# Side chains at the interface of a nanobody and phosphoribosylpyrophosphate synthetase

The starting design is a nanobody whose three CDR loops lie against a mostly β-strand surface of phosphoribosylpyrophosphate synthetase from Chitinophagaceae, possibly a single domain of the enzyme. Every structure and binding effect described here is predicted by computation, not measured.

Target sequence: MKNYESLDNALSDLREKGYEDDFTTQTSCLYCSDLDMRLDPEDFHVDEIDRVDGNSNQGNGKMLYAISSSAGVKGTIVVDGDSAA

Starting nanobody: DVQLVESGGGLVQPGGSLRLSCAASGRTRSINNMGWFRQAPGKEREFIGAIHWYLGIAYYAVSEKGRFTISRDNSKNTLYLQMNSLRPEDTAVYYCAAGTRYYLSKYSEDYDYWGQGTLVTVSS

Structure prediction before any mutation:
């Protein structure tokens, strides 16, 4: 796991490694709108998880997932890492 | 280090429902996945399912047959197991586990932290 200060740099590094598609979460799966593709939990693998720290002391961190599929599609998804209530 | 504490176990009638909780505390930032296992008397520990902690996407063992749902609340560092349509064969001690690996595993040896377990008894 790497720690980044910039989301843009983290995304750029992963794109250079071939993670070029963008994923979002659905209720129980990942989805890539550009490919109209659905990945169930058994169809994807998490290759790398990186942390992106925000510029504040509170609640701004992100987690960046590098995802590969059994079909050969590689992409990223950005989610919230902090859970301060 | 990381401490996991399960709660919500108890006695329930067949066909009933129960929600288990697993509160994580301590150095939880390294946890990438969490899972549920169970062990019935005289049986080996059985994988129920696991979740990618920050994605919120879960994978389930085929044997659960769609009756169980794993979820989490990142703000409370708490993992949940919702169990519906309970049967006597679901009677077991239920364990919460947490791992630092990037991938989910059905193998108990791939998890780094374990709770003490909570007993669920399903009886008519």
């Amino acid at each position: 796991m790497k720690n980044y200060e910039s989301l843009d740099n983290a995304l750029s590094d992963l794109r250079e490694k071939g993670y070029e598609d963008d994923f979002t979460t659905q209720t129980s799966c990942l989805y890539c709108s550009d490919l109209d593709m659905r990945l169930d939990p058994e169809d994807f693998h998490v290759d790398e998880i990186d942390r992106v720290d925000g510029n504040s002391n509170q609640g701004n961190g992100k987690m960046l997932y590098a995802i590969s599929s059994s079909a050969g599609v590689k992409g990223t998804i950005v989610v919230d890492g902090d859970s301060a209530a | 280090d990381v401490q996991l504490v399960e709660s919500g176990g108890g006695l329930v009638q067949p066909g009933g429902s129960l929600r288990l909780s697993c509160a994580a505390s301590g150095r939880t930032r390294s946890i990438n996945n969490m899972g549920w296992f169970r062990q019935a008397p005289g049986k080996e520990r059985e994988f129920i399912g696991a979740i990618h902690w920050y994605l919120g996407i879960a994978y389930y063992a085929v044997s659960e047959k769609g009756r169980f749902t794993i979820s989490r609340d990142n703000s409370k560092n708490t993992l949940y197991l919702q169990m519906n349509s309970l049967r006597p064969e679901d009677t077991a001690v239920y364990y919460c586990a947490a791992g630092t690996r990037y991938y989910l595993s059905k193998y108990s040896e791939d998890y780094d932290y374990w709770g003490q377990g909570t007993l669920v008894t399903v009886s008519s």

Numbering is sequential along each chain and follows no antibody scheme. CDR2 makes the broadest contact, with His52, Tyr54, Leu55, Ile57 and Tyr59 covering a largely hydrophobic patch that includes the target's Pro41, Phe44, Met63, Tyr65 and Ile77. In CDR1, Arg29 and Asn32 meet target Arg51 and Ile49, respectively. Tyr102 of CDR3 lies along the target from Val46 to Ile49. Each variant is compared with the reference, the best design up to that point.

## Phenylalanine in place of Asn32

The binder's small, polar Asn32 rests against target Ile49. With phenylalanine here, the variant is inferior by the score. It has no reliable placement on the target, so contacts cannot explain the result.

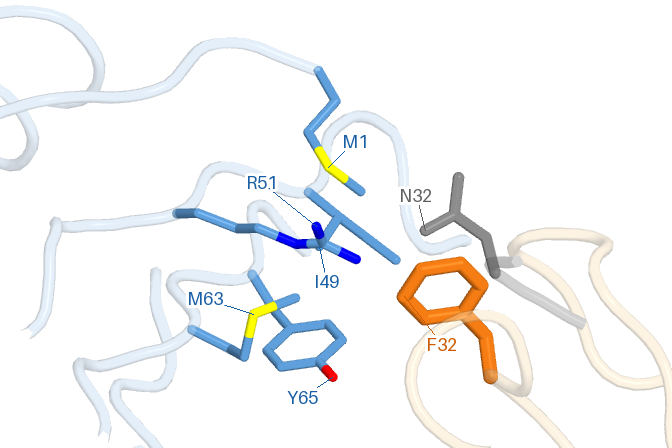
Phenylalanine (orange) in place of Asn32 (gray), with target Met1, Ile49, Arg51, Met63 and Tyr65 (blue). Throughout, dashed lines are the polar contacts of just the one model drawn; only those that persist from model to model count as bonds in the text.

## Phenylalanine in place of Leu55, isoleucine in place of Tyr102

Binder Leu55 sits among target Phe44, Tyr65 and Ile77, while Tyr102 covers Val46 through Ile49 and hydrogen-bonds to the target's Met1 backbone. The predicted effect of changing them to phenylalanine and isoleucine is negative. The docking becomes uncertain, and either change of shape could be responsible.

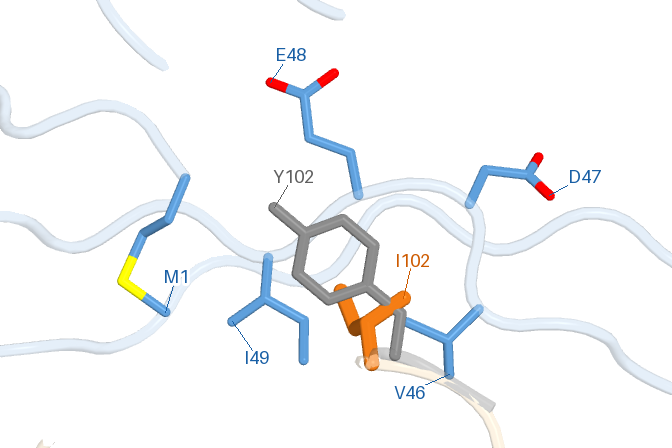
Isoleucine in place of Tyr102, overlaid on the reference pose, with target Met1 and Val46 through Ile49.

## Phenylalanine in place of Arg29

Phenylalanine removes the charge of binder Arg29, which leans on the similarly charged target Arg51 and shares a backbone hydrogen bond with it. This variant is inferior by the score, and its pose is unresolved. Any relief of repulsion is apparently outweighed, perhaps because a rigid ring fits poorly here.

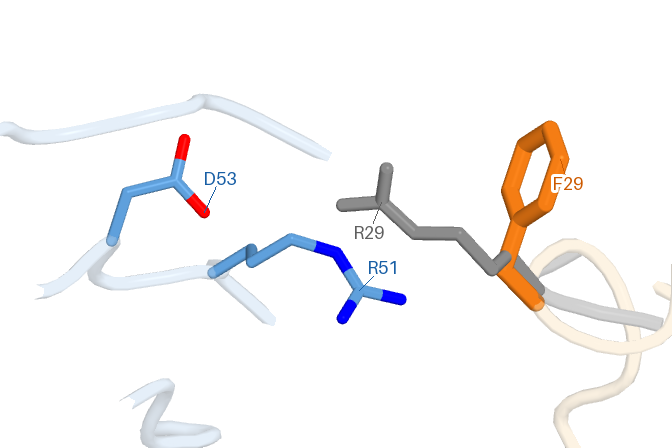
Phenylalanine in place of Arg29, overlaid on the reference pose, with target Arg51 and Asp53.

## Isoleucine in place of Tyr54

The ring of binder Tyr54 lies against target Met63, Tyr65 and Gly81. Substituting isoleucine has a negative predicted effect. No dependable complex emerges, but a short, branched side chain probably cannot cover the surface that the ring does.

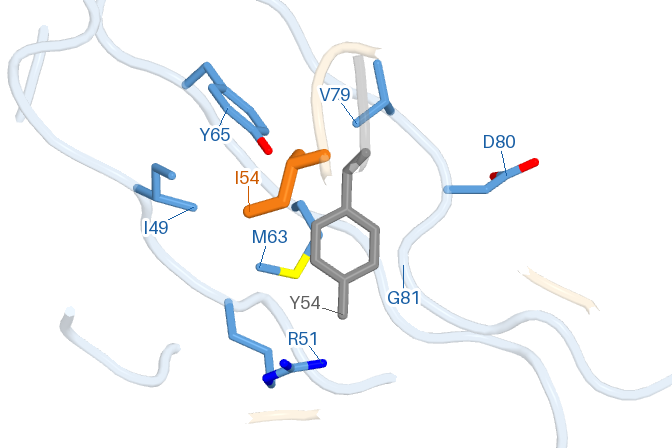
Isoleucine in place of Tyr54, overlaid on the reference pose, with target residues including Met63, Tyr65 and Gly81.

## Threonine in place of Ala58, serine in place of Tyr102

Threonine enlarges binder Ala58, which only grazes target Pro41, and serine shortens Tyr102, which reaches target Met1 and Val46 through Ile49. By the score, the pair is inferior. The pose is uncertain, and although loss of the tyrosine ring is a plausible cause, the threonine may contribute.

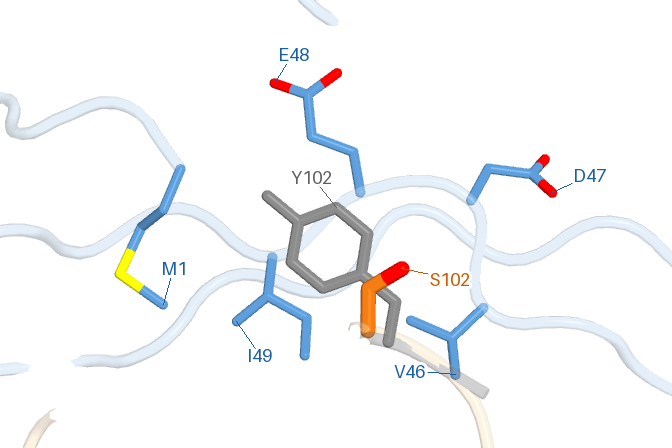
Serine in place of Tyr102, overlaid on the reference pose, with target Met1 and Val46 through Ile49.

## Asparagine in place of Arg101, glycine in place of Tyr107

Neither Arg101 nor Tyr107, both in the binder's CDR3, touches the target consistently. With asparagine and glycine at these positions the predicted effect is positive, and this variant replaces the starting design as the reference.

The new residues make no lasting target contact either, and binder Arg29 stops packing against target Arg51. These contacts do not explain the gain. CDR3 may adopt its bound shape more readily, but neither substitution can be credited alone.

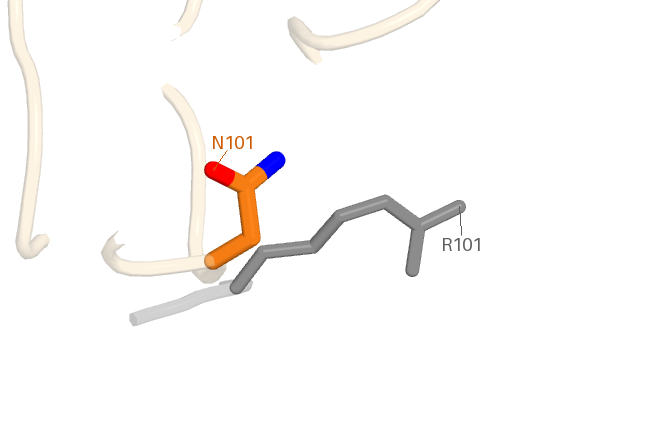
Asparagine in place of Arg101, with no target residue near enough to draw.

## Phenylalanine in place of Asn32, alongside Asn101 and Gly107

Binder Asn32 still touches target Ile49 when phenylalanine replaces it in the new reference. The variant is superior by the score, and Phe32 is carried forward.

The ring keeps the Ile49 contact and also reaches target Met1, and these nonpolar neighbours probably suit it better than they suit an amide. The same substitution is unfavorable in the starting design, so its value depends on the rest of the binder, here the changed CDR3.

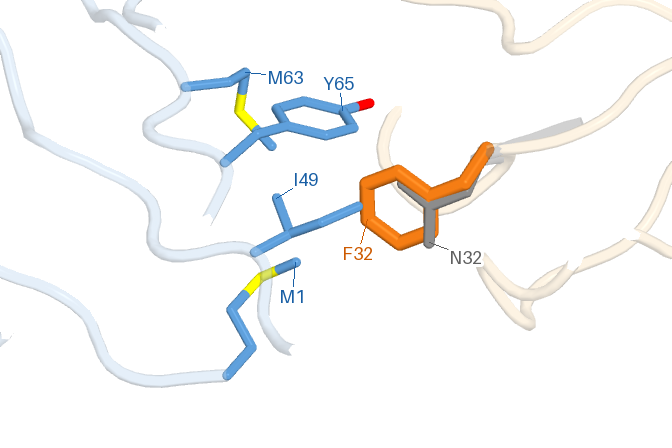
Phenylalanine in place of Asn32, with target Met1, Ile49, Met63 and Tyr65.

## Lysine in place of Tyr102

Lysine brings a positive charge to the spot where binder Tyr102 lies across target Val46, Glu48 and Ile49. The predicted effect is strongly negative, and the nanobody can no longer be placed with confidence. Despite the nearby glutamate, this site seems to need a broad ring over its hydrophobic residues more than a complementary charge.

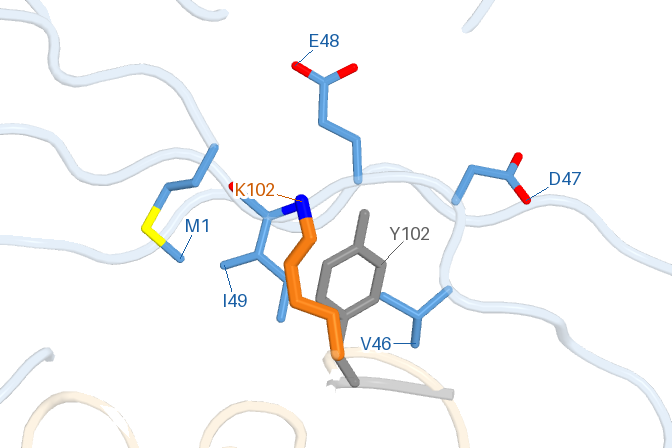
Lysine in place of Tyr102, overlaid on the reference pose, with target Met1 and Val46 through Ile49.

## Serine in place of Leu55

In the reference, binder Leu55 nestles against target Phe44 and Tyr65. The serine variant is far inferior by the score and lacks a trustworthy pose. A small hydroxyl side chain would presumably leave this hydrophobic hollow unfilled.

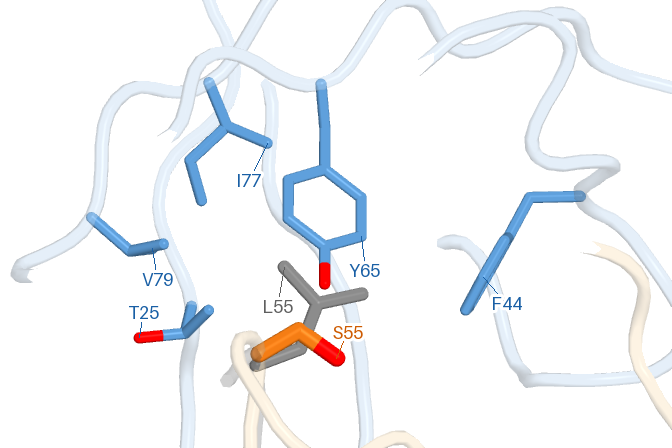
Serine in place of Leu55, overlaid on the reference pose, with target Thr25, Phe44, Tyr65, Ile77 and Val79.

## Leucine in place of Gly56

Leucine adds a side chain at binder Gly56, which just brushes target Thr27. The predicted effect is about neutral, so glycine stays. Leucine makes the same glancing contact, while binder Arg29 loses its packing against target Asp82. The added bulk appears to find little surface to bury.

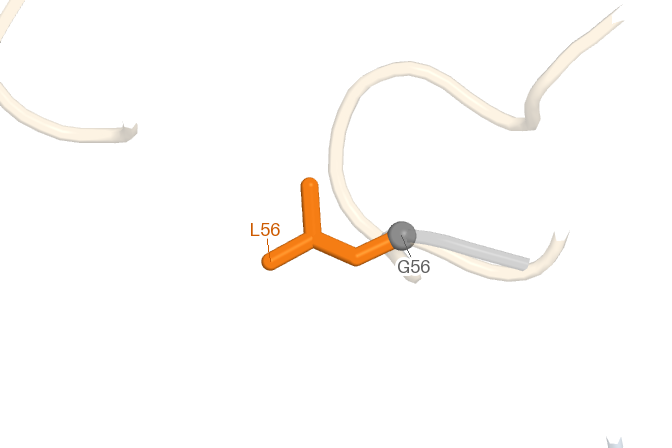
Leucine in place of Gly56, with no target residue near enough to draw.

## Asparagine in place of Tyr103

Tyr103 in the binder's CDR3 rests on target His45. Exchanging its ring for the small amide of asparagine gives a variant that is superior by the score and becomes the reference.

Asn103 fits against target His45 and Val46, hydrogen-bonding to the histidine and to the valine's backbone. An amide can both donate and accept hydrogen bonds, and this short one likely has the reach to satisfy polar groups along the strand while staying closely packed.

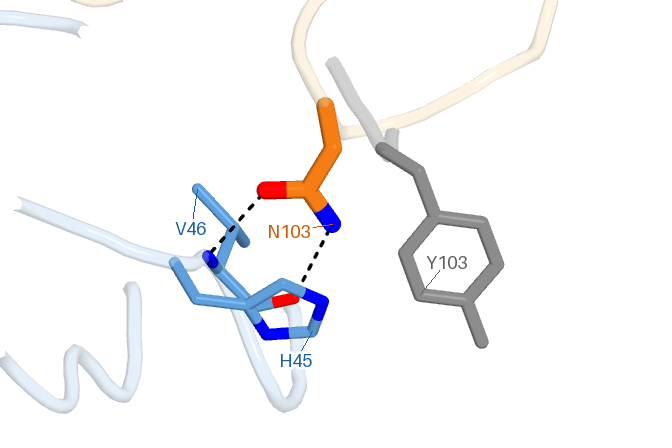
Asparagine in place of Tyr103, with target His45 and Val46.

## Proline in place of His52, glutamine in place of Asn103

Proline replaces binder His52, which touches target Phe44, and glutamine lengthens Asn103, the partner of target His45 and Val46. Together they have a strongly negative predicted effect.

Pro52 makes no persistent contact, and Gln103 keeps only the hydrogen bond to the Val46 backbone. Binder Ile57 leaves target Phe44, while binder Leu104 moves onto it and Tyr102 gains packing and a hydrogen bond with target Asp47. These gains apparently do not compensate. Proline may distort CDR2 and glutamine may be too long, but their effects cannot be separated.

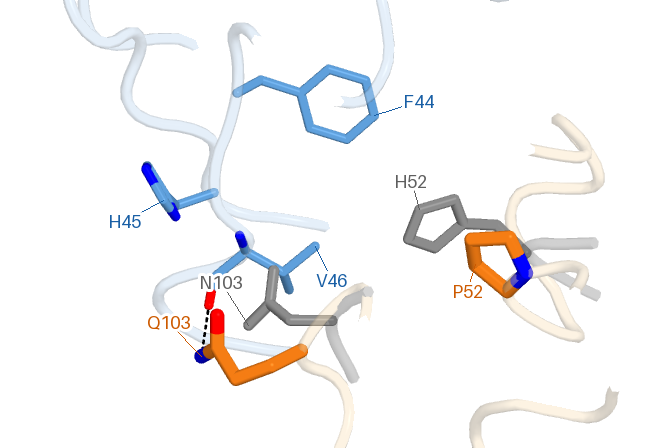
Proline in place of His52 and glutamine in place of Asn103, with target Phe44, His45 and Val46.

## Lysine in place of Arg29, tyrosine in place of Leu55

Binder Arg29 now forms a salt bridge with target Asp82 as well as its backbone bond with Arg51, and binder Leu55 contacts target Thr25, Phe44, Tyr65 and Ile77. With lysine and tyrosine in their places, the variant is far inferior by the score. No convincing pose is found. Since lysine keeps the charge, crowding by tyrosine is the more obvious suspect, though this pair cannot establish that.

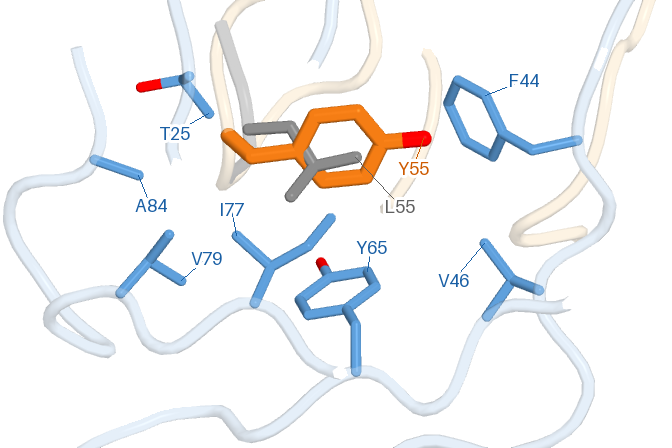
Tyrosine in place of Leu55, with target residues including Thr25, Phe44, Tyr65 and Ile77.

## Alanine in place of His52

Alanine removes the ring that binder His52 sets against target Phe44. The predicted effect is large and negative.

Ala52 has no stable target contact. Binder Ile57 also loses target Pro41 and Phe44, and Asn103 loses its packing against target Val46, although binder Leu104 reaches Phe44. The proline variant shows a similar shift around Phe44, suggesting that histidine both covers this residue and helps seat the neighbouring side chains.

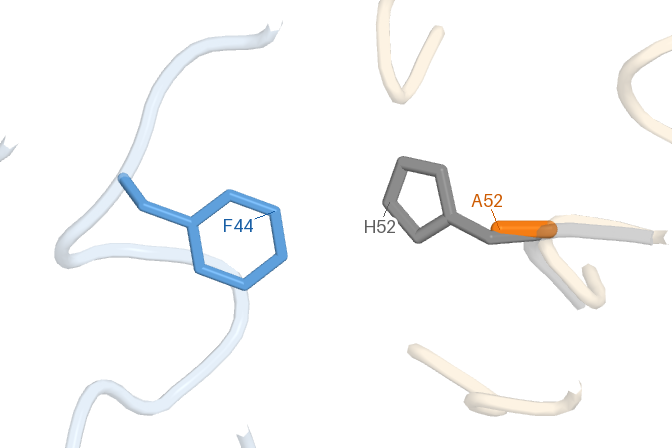
Alanine in place of His52, with target Phe44.

## Valine in place of Phe32, threonine in place of Tyr54

Small branched residues replace binder Phe32, which covers target Met1 and Ile49, and Tyr54, which covers target Met63, Tyr65 and Gly81. By the score, this variant is far inferior, and its placement is unreliable. Lost aromatic surface would fit the earlier results at both positions, but the share of each is unknown.

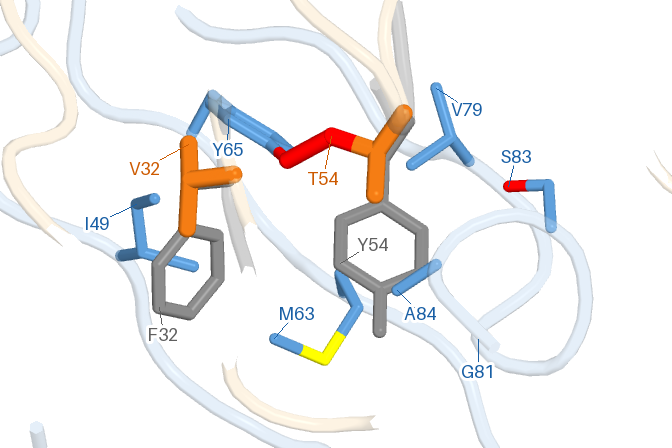
Valine in place of Phe32 and threonine in place of Tyr54, with target residues including Ile49, Met63, Tyr65 and Gly81.

## Leucine in place of Arg29

Leucine takes away the charge of binder Arg29, which pairs with target Asp82 and lies close to target Arg51, its backbone hydrogen-bond partner. The score is essentially unchanged, and arginine is retained.

Leu29 simply rests against Asp82. Losing the attraction to the aspartate may be offset by losing the repulsion from Arg51. The earlier phenylalanine result may therefore reflect shape or background more than lost charge.

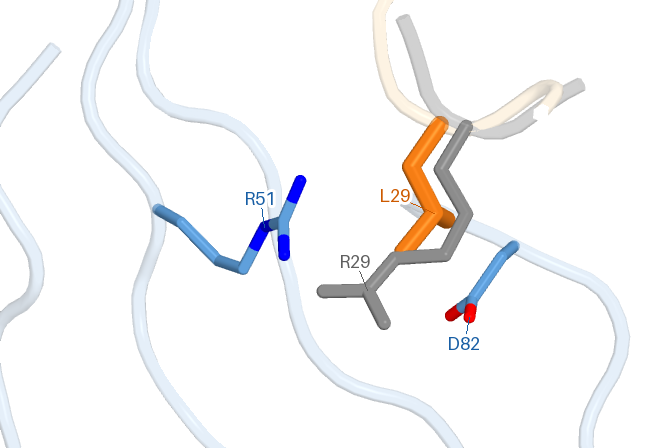
Leucine in place of Arg29, with target Arg51 and Asp82.

## Histidine in place of Asn103

Histidine offers a polar ring where binder Asn103 hydrogen-bonds to target His45 and the Val46 backbone. Its predicted effect is negative. His103 only skims those residues and the hydrogen bonds are gone, probably because the ring cannot put its donor and acceptor where the amide does.

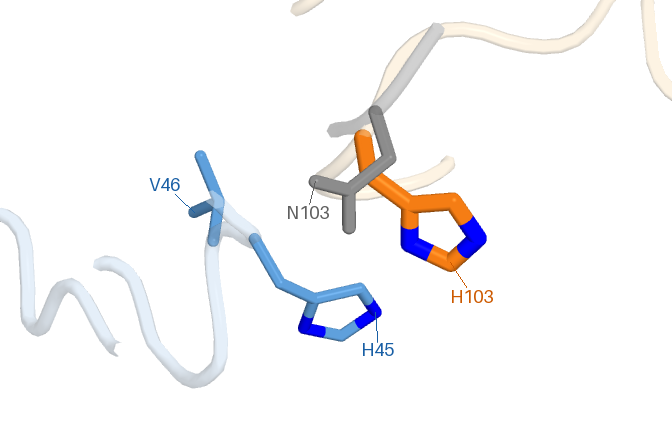
Histidine in place of Asn103, with target His45 and Val46.

## Phenylalanine in place of Leu55

Here phenylalanine is the only substitution, replacing binder Leu55 among target Thr25, Phe44, Tyr65 and Ile77. The variant is far inferior by the score.

The ring keeps those neighbours and adds target Leu30, but binder Tyr54 loses target Tyr65 and Gly81, and the charge of binder Arg29 no longer lies near target Arg51. The larger residue seems to fit at the expense of the adjacent tyrosine, so more contact at one position can mean a poorer interface overall.

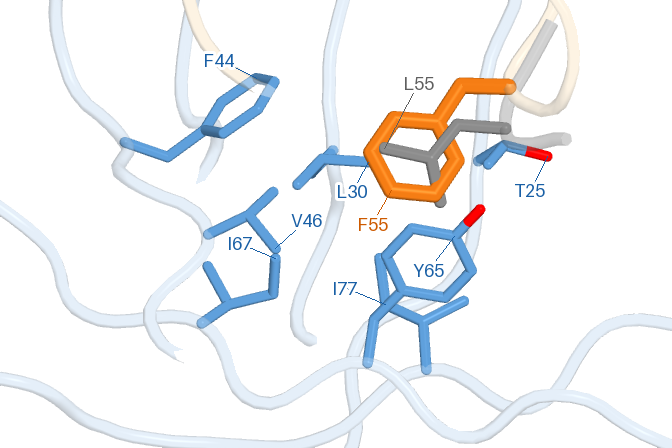
Phenylalanine in place of Leu55, with target residues including Thr25, Leu30, Phe44, Tyr65 and Ile77.

## The design with Phe32, Asn101, Asn103 and Gly107

The best design carries phenylalanine in place of Asn32, asparagine in place of both Arg101 and Tyr103, and glycine in place of Tyr107. It is far superior to the start by the score. Its interface is confidently predicted and includes a backbone hydrogen bond between framework Asn74 and target Ser83.

Final nanobody: DVQLVESGGGLVQPGGSLRLSCAASGRTRSIFNMGWFRQAPGKEREFIGAIHWYLGIAYYAVSEKGRFTISRDNSKNTLYLQMNSLRPEDTAVYYCAAGTNYNLSKGSEDYDYWGQGTLVTVSS

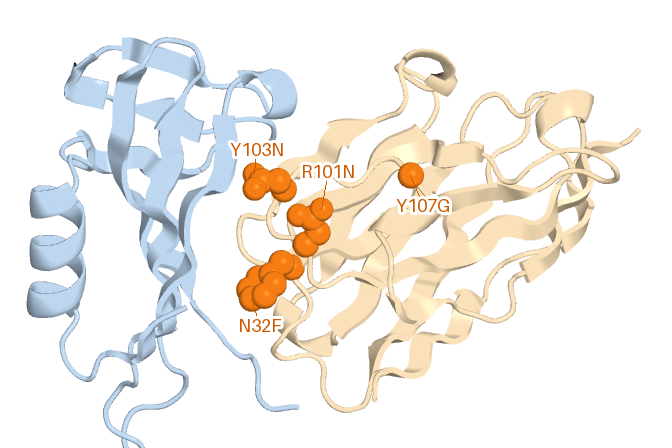
The whole final complex, with the target pale blue, the binder pale orange and the side chains that differ from the start as orange spheres.

## What this target wants from a binder

The predictions favor a closely fitted CDR2 over the hydrophobic patch around target Phe44 and Tyr65. That means histidine at binder position 52, a tyrosine ring at 54 and a medium-sized aliphatic residue, leucine, at 55. Binder Ile57 and Tyr59 extend this surface toward target Pro41, though neither is varied here.

Beside that patch, they favor aromatic residues at binder positions 32 and 102, both touching target Ile49, and a short amide at 103 for target His45 and the Val46 backbone. Binder Asn101 and Gly107 are favored as a pair despite lacking steady contacts, and Phe32 helps only in their presence. Binder positions 29 and 56 accept leucine without predicted gain.

The changes to avoid, on these predictions, are removing the rings at binder positions 52, 54 or 102, making 55 either small and polar or bulky and aromatic, and replacing the compact amide at 103 with a ring.